# Nanobody mutants against a Fusarium SET domain protein

The target is a SET domain-containing protein from Fusarium. The nanobody's site is made largely of loops, with short stretches of helix and strand, and mixes aromatic side chains with polar and charged ones.

Target sequence: MAAAVSNAHNSLPQARPSSAGQSHSDLLKVVRSDQPFKSAAISLVSLPPGALFAKITEATHAPRATWTSFQTGRDEHMEFNSDIVFINHSCDPNLVVDTARMEVRVADDRHIARGDELTWFYPSAEWEMAQSFPCECGTERCLVAIRGSRYVEPEKLKGYFLNQHIHELMEEQ

Starting nanobody: QLQLVESGGGLVQAGGSMRLSCAASRNIAFFIVGWHRQAPGKQRELVAKILLTDTYYADSVKGRFTISRDNTKNTVYLQMNSLKVEDTAVYYCAAKPPRGNVLYWGQGTQVTVSS

Modelled complex:
């Protein structure tokens, strides 16, 4: 299965399915810094705990994990194909990515407000990430390095929403 | 990993135009992509960047340079018009994935503007 490519700029020929990707312009805004190259997804809405934020409807299978994919099963990876991909990691997140339901929800323990940075806990879906990175969330729960749930002490994962494939992989250790 | 290859540089007369290309080894539609330049003896400076459809330009090039992308070719362009001798530099393409803090760089292409 070939990954769809976003093609929102320059009105290019359509020899393949549209690569424009899904935009959630009513729900989030991607912001950038002049220096250094950084981005964040900022909420345009206020929603209560547990509320649906967005459905993931444009995902396509990926043969392996990449910078733009997410893990949806023990051996399954998918490309987001939408601006949801800009939602950063936090060790104290305000969103949940539920891969079985293919949806993004507000975390059960807080609301989101217009202007909040949107974040989710990447190890909740990623067992072993293609590219590890240092965490800059600055929170008390910070794991320091984000490498996937394989590399996190099980006790530190308590209290997080975890997708079923993560639970299964943890049990096999 | 991501590889970036710049092309399109060379010698051009002041007042002329030139288009640089940055070809990526994979899909970069959701990457932040930018052009930097480094003149002899100077620090590398950001010239332009694009995130989705949002663009940024340094004041020194605003109105003369245009960044654009062709996601079907994994390529980002810098159209440079009304070139000045001061635009002489090595131009580098840089890209950052939407997640993580790694910034990938091309090897650069020389632009020389003669009077």
């Amino acid at each position: 299965m070939a990954a769809a490519v976003s093609n929102a700029h320059n009105s290019l020929p359509q020899a393949r399915p549209s690569s424009a990707g899904q935009s959630h312009s009513d729900l989030l805004k991607v912001v950038r810094s002049d220096q250094p190259f950084k981005s964040a997804a900022i909420s345009l809405v206020s929603l209560p705990p547990g509320a649906l934020f967005a459905k993931i409807t444009e995902a396509t299978h990926a043969p392996r994990a990449t910078w733009t994919s997410f893990q949806t099963g023990r051996d399954e990876h998918m490309e987001f194909n939408s601006d949801i991909v800009f939602i950063n990691h936090s060790c104290d997140p305000n969103l949940v990515v539920d891969t079985a339901r293919m949806e993004v929800r507000v975390a059960d323990d807080r609301h989101i407000a217009r202007g909040d940075e949107l974040t989710w806990f990447y190890p909740s879906a990623e067992w072993e990430m293609a590219q590890s990175f240092p965490c800059e969330c600055g929170t008390e729960r910070c794991l320091v390095a984000i490498r996937g749930s394989r590399y996190v002490e099980p006790e530190k994962l308590k209290g997080y929403f975890l997708n079923q494939h993560i639970h299964e992989l943890m049990e096999e250790q | 990993q991501l590889q970036l290859v710049e092309s399109g540089g060379g010698l051009v007369q002041a007042g002329g135009s030139m288009r640089l290309s940055c070809a990526a080894s994979r899909n970069i539609a959701f990457f932040i992509v930018g052009w930097h330049r480094q003149a002899p003896g100077k620090q590398r400076e950001l010239v332009a960047k694009i995130l989705l459809t949002d663009t940024y330009y340094a004041d020194s090039v605003k109105g003369r340079f245009t960044i654009s992308r062709d996601n079907t070719k994994n390529t980002v362009y810098l159209q440079m018009n009304s070139l000045k001798v001061e635009d002489t530099a090595v131009y580098y393409c840089a890209a950052k994935p939407p997640r993580g803090n790694v910034l990938y760089w091309g090897q650069g292409t020389q632009v020389t503007v003669s009077s």

Every structure and every change in binding described here is computed rather than measured. Residues are numbered sequentially along each chain, not by an antibody scheme. Each mutant is compared with the working design, the best so far, which is initially the starting nanobody.

## I32R + P98Y

The I32R + P98Y mutant is built from the starting nanobody and is predicted to be by far the weaker binder. Beforehand, Ile32 in CDR1 rests against target Phe37 and Lys38, and Pro98 in CDR3 against target Thr68, Val85 and Phe86. The mutant cannot be placed reliably on the target. Crowding by the larger side chains is plausible, but this pair does not separate their effects.

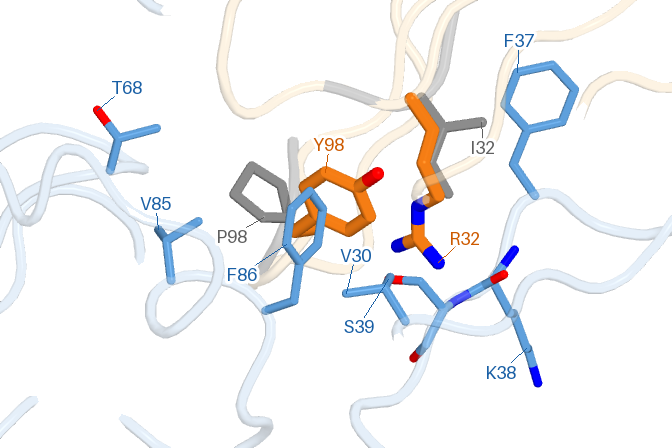
I32R + P98Y laid onto the earlier pose near target Phe37, Lys38, Val85 and Phe86, with old side chains gray, new ones orange and target residues blue. The close-ups each come from a single predicted structure, whose polar contacts are dashed; the discussion ignores those that don't recur across predictions.

## K96A

Set against the working design, K96A shows superior predicted binding and is kept. This CDR3 position touches target Phe37 as either lysine or alanine, but the pose shifts and binder Arg99 gains contact with target Val85. Removing a long, charged side chain beside an aromatic ring may let the nanobody settle more comfortably.

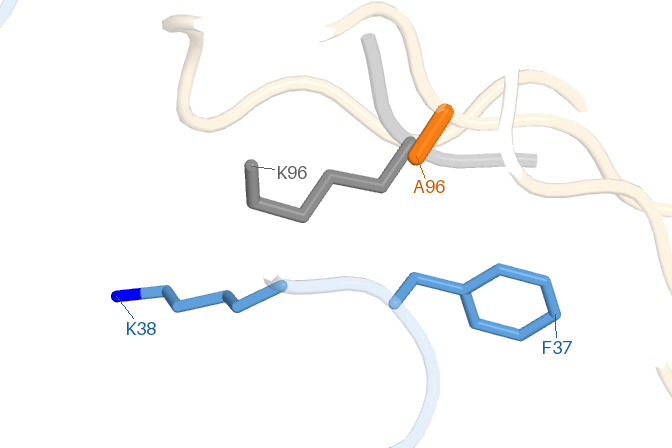
K96A beside target Phe37 and Lys38.

## K49E + G100V

K49E + G100V makes predicted binding stronger, and both mutations are carried forward. In CDR2, Lys49 holds a positive charge close to target Arg32. Glu49 instead forms a salt bridge with it and touches target Pro36 and Phe37. In CDR3, Gly100 only grazes target Trp67, whereas Val100 lies against target Gln131 and Phe133.

The pose shifts, and binder Asp54 loses its own salt bridge to target Arg32. Relieved repulsion, added nonpolar contact or both could explain the gain.

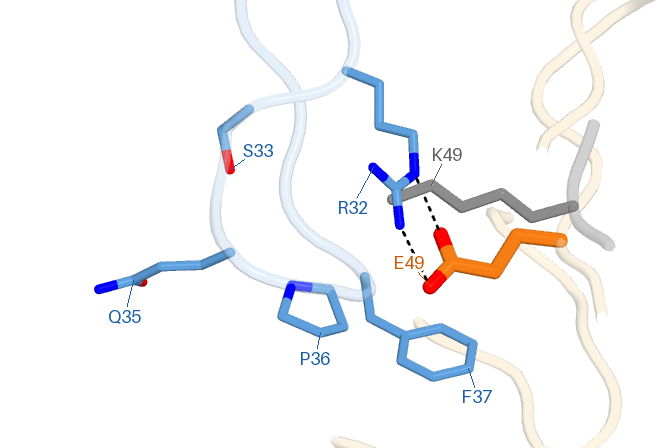
K49E with target Arg32, Pro36 and Phe37.

## A29R

With A29R, the modelled complex seems more tightly bound, so the mutation joins the working design. Ala29 in CDR1 has no consistent partner, and Arg29 only brushes target Asn81. So little contact does not explain the improvement.

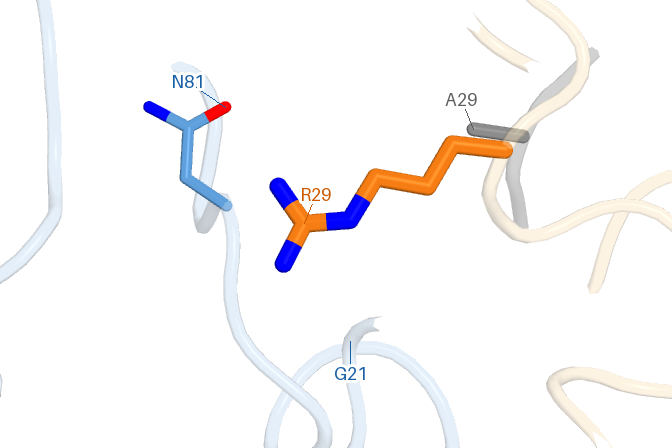
A29R near target Gly21 and Asn81.

## L51V

Built from the working design, L51V is predicted to bind neither more strongly nor more weakly. Valine keeps the contacts that this CDR2 leucine makes with target Val30, Arg32 and Phe86, while other contacts are gained and lost around it. The shorter aliphatic side chain apparently suffices, but Leu51 stays.

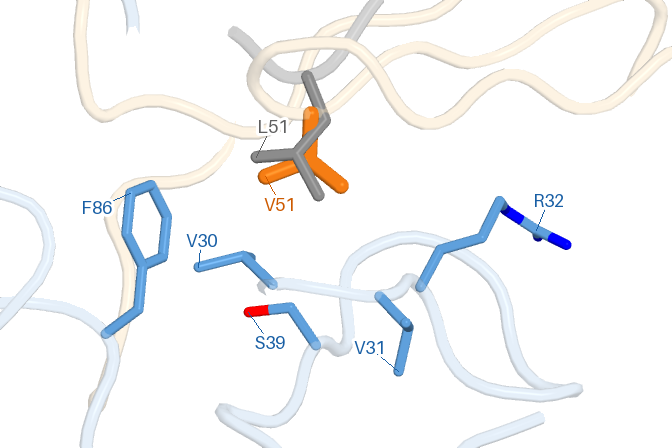
L51V among target Val30, Arg32 and Phe86.

## P98K

Compared with the working design, P98K has far inferior computed binding. Lys98 still touches target Phe86, but trades proline's contacts with target Thr68 and Val85 for contact with Ser39 and a hydrogen bond to Asn88. Binder Arg29 also gains a salt bridge to target Asp83. These polar gains seem a poor exchange for proline's compact fit and its restraint on the CDR3 backbone.

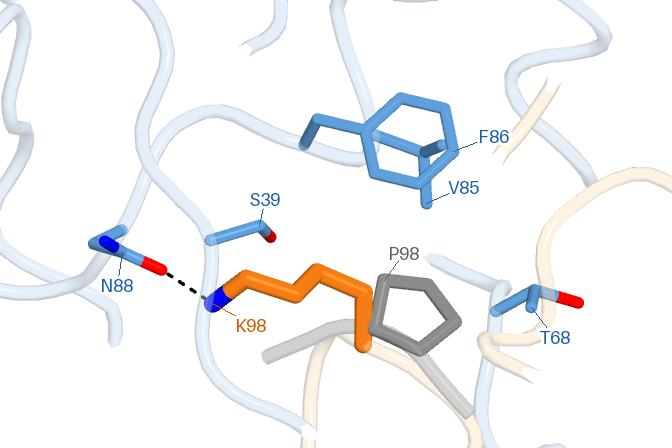
P98K with target Ser39, Thr68, Val85, Phe86 and Asn88.

## I32V + L51F

I32V + L51F weakens predicted binding. Binder Val32 touches target Arg32 in place of Phe37 and Lys38. Phe51 keeps leucine's partners and adds target Ser39, but binder Leu52, Tyr56 and Pro98 lose their contacts with target Val30, Arg32 and Val85, respectively. The bulkier ring may displace its neighbors, although neither mutation is tested alone.

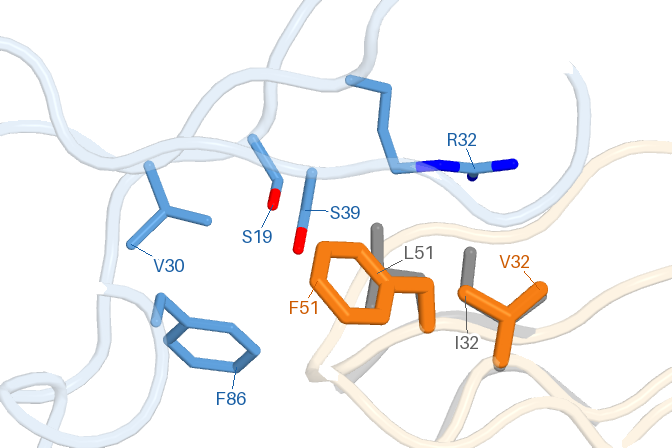
I32V + L51F near target Val30, Arg32, Ser39 and Phe86, with the old binder laid onto the new pose.

## P98Y

With P98Y, the modelled complex seems far more loosely bound. Proline's seat on target Thr68, Val85 and Phe86 gives way to a pose too uncertain to interpret. Tyrosine alone is therefore enough for a large predicted loss and could account for the I32R + P98Y result, leaving the effect of I32R unknown.

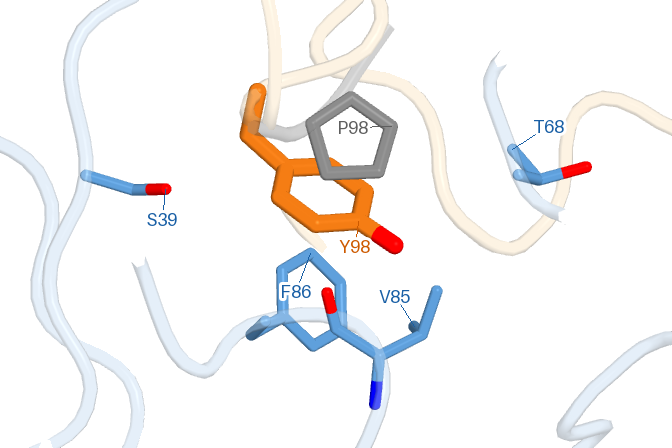
P98Y beside target Ser39, Thr68, Val85 and Phe86.

## L52N

The L52N mutant, made from the working design, is expected to be the weaker binder. Leu52 in CDR2 covers target Val30 and Phe86, whereas Asn52 leaves them and hydrogen-bonds to target Asp83. The two side chains are similar in size, which suggests that nonpolar character is what this position needs.

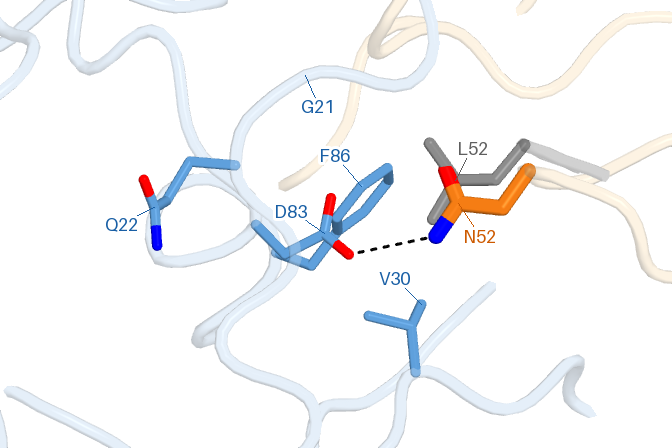
L52N with target Val30, Asp83 and Phe86.

## I32T + L103I

Set against the working design, I32T + L103I is indistinguishable in predicted binding and is not kept. Thr32 retains contact with target Phe37 but not Lys38, which gains a hydrogen bond from binder Asn101. In CDR3, Ile103 meets target Phe37 as leucine does. Keeping that ring covered may be why the pair is tolerated.

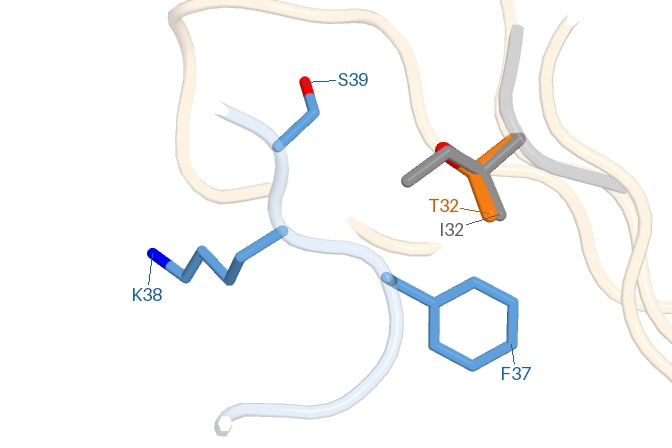
I32T near target Phe37, Lys38 and Ser39.

## G34A + Y104I

G34A + Y104I strengthens predicted binding, and both mutations enter the working design. Gly34 in CDR1 scarcely reaches target Phe37, while Ala34, with its added methyl group, rests against it. In CDR3, Ile104 gives up tyrosine's hydrogen bond to target Trp67 but stays against the ring.

Binder Val100 and Val102 gain contact with that tryptophan as binder Arg26 loses it. Better packing around either aromatic residue could be responsible, so neither mutation takes sole credit.

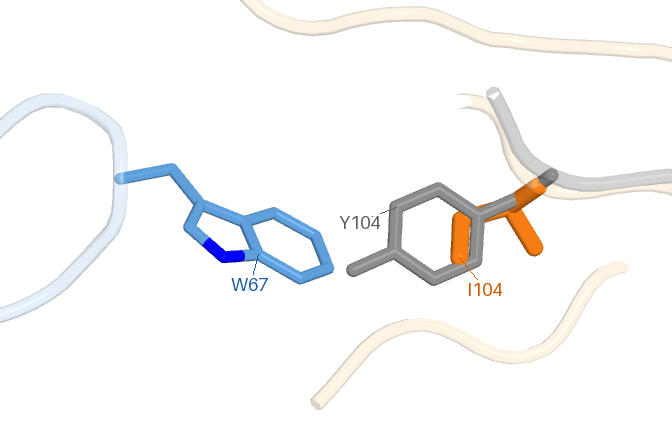
Y104I beside target Trp67.

## P97M + R99N

With P97M + R99N, the predicted complex seems much more loosely bound. In CDR3, Arg99 hydrogen-bonds to the backbone of target Trp67, Thr68 and Ser69 and lies along Thr68, Val85 and Tyr122. Asn99 bonds instead to target Asn88 and the backbone of Phe37 and Ser39.

Met97 keeps proline's contact with target Trp67 and adds Thr68, while binder Pro98 loses target Thr68 and Val85. The loop appears to be repositioned, and either mutation could contribute.

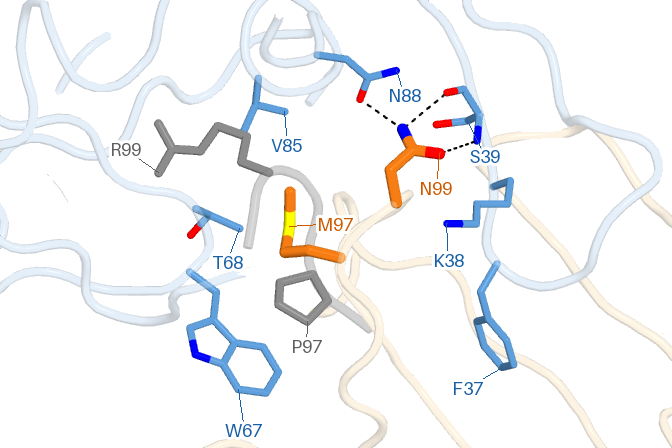
P97M + R99N near target Phe37, Ser39, Trp67, Thr68 and Asn88, with the old binder laid onto the new pose.

## R99I

Built from the working design, R99I is the weaker binder by prediction. Isoleucine preserves the packing against target Thr68, Val85 and Tyr122, but its side chain cannot donate hydrogen bonds. Losing arginine's bonds to the target backbone is the likely cost.

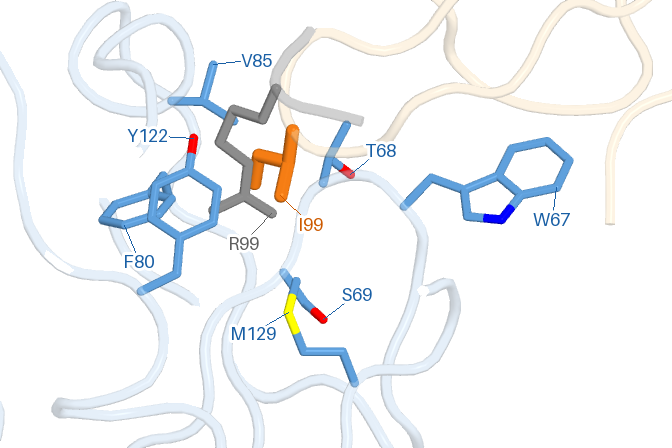
R99I with target Trp67, Thr68, Ser69, Val85 and Tyr122.

## I32T

When I32T alone is compared with the working design, its computed binding is indistinguishable. Threonine again holds target Phe37 and lets go of Lys38, suggesting that the latter contact matters little. Ile32 is retained.

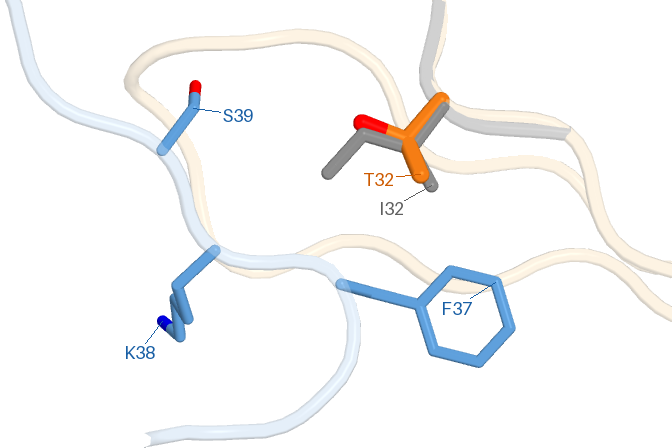
I32T beside target Phe37, Lys38 and Ser39.

## P98H

P98H makes predicted binding far weaker. Histidine hydrogen-bonds to target Ser39, Asn88 and the Phe86 backbone, but lacks proline's contacts with Thr68 and Val85. Binder Arg99 loses its bond to the target Trp67 backbone, and binder Val100 leaves target Phe133. As with lysine and tyrosine, a larger residue without proline's backbone constraint probably disturbs the loop's fit.

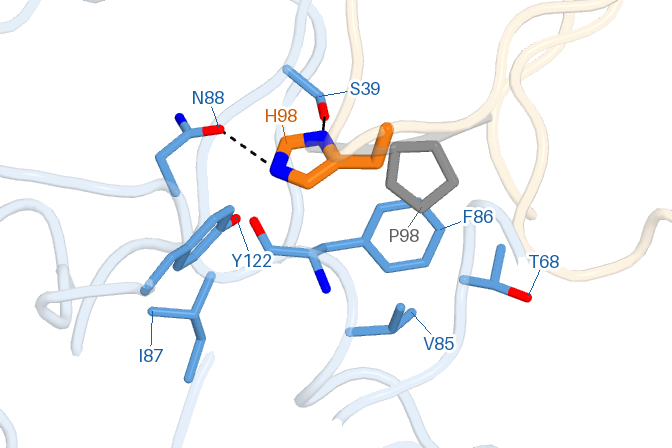
P98H among target Ser39, Thr68, Val85, Phe86 and Asn88.

## Final design: A29R + G34A + K49E + K96A + G100V + Y104I

The best design of the series is the one reached with G34A + Y104I. It is predicted to bind far better than the starting nanobody, and its interface is modelled with confidence.

Final sequence: QLQLVESGGGLVQAGGSMRLSCAASRNIRFFIVAWHRQAPGKQRELVAEILLTDTYYADSVKGRFTISRDNTKNTVYLQMNSLKVEDTAVYYCAAAPPRVNVLIWGQGTQVTVSS

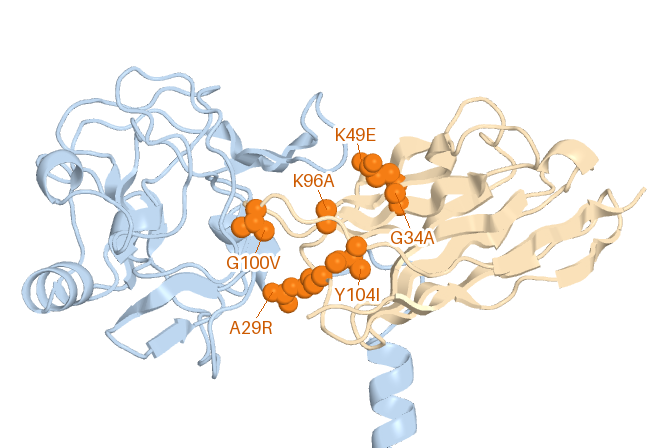
The final complex, with the target pale blue, the binder pale orange and side chains that differ from the start as orange spheres.

## What the predictions favor

The clearest preferences are in CDR3: a compact, rigid Pro98 against target Thr68, Val85 and Phe86, followed by Arg99 donating hydrogen bonds to the target backbone from Trp67 to Ser69. In CDR2, the predictions favor aliphatic cover for target Val30 and Phe86, from Leu52 and either leucine or valine at position 51.

Beside target Phe37, alanine is preferred to lysine at binder position 96, and position 32 accepts isoleucine or threonine. Binder Arg29 is favored for unclear reasons, though it bonds to the target Asn81 backbone in the final model. Support comes only from paired mutations for Glu49 opposite target Arg32, Ala34 on target Phe37, and the nonpolar Val100 and Ile104 around target Trp67.

The predictions argue against large residues at binder position 98, against removing the hydrogen bonds of Arg99, and against trading nonpolar packing near target Phe86 for new polar contacts.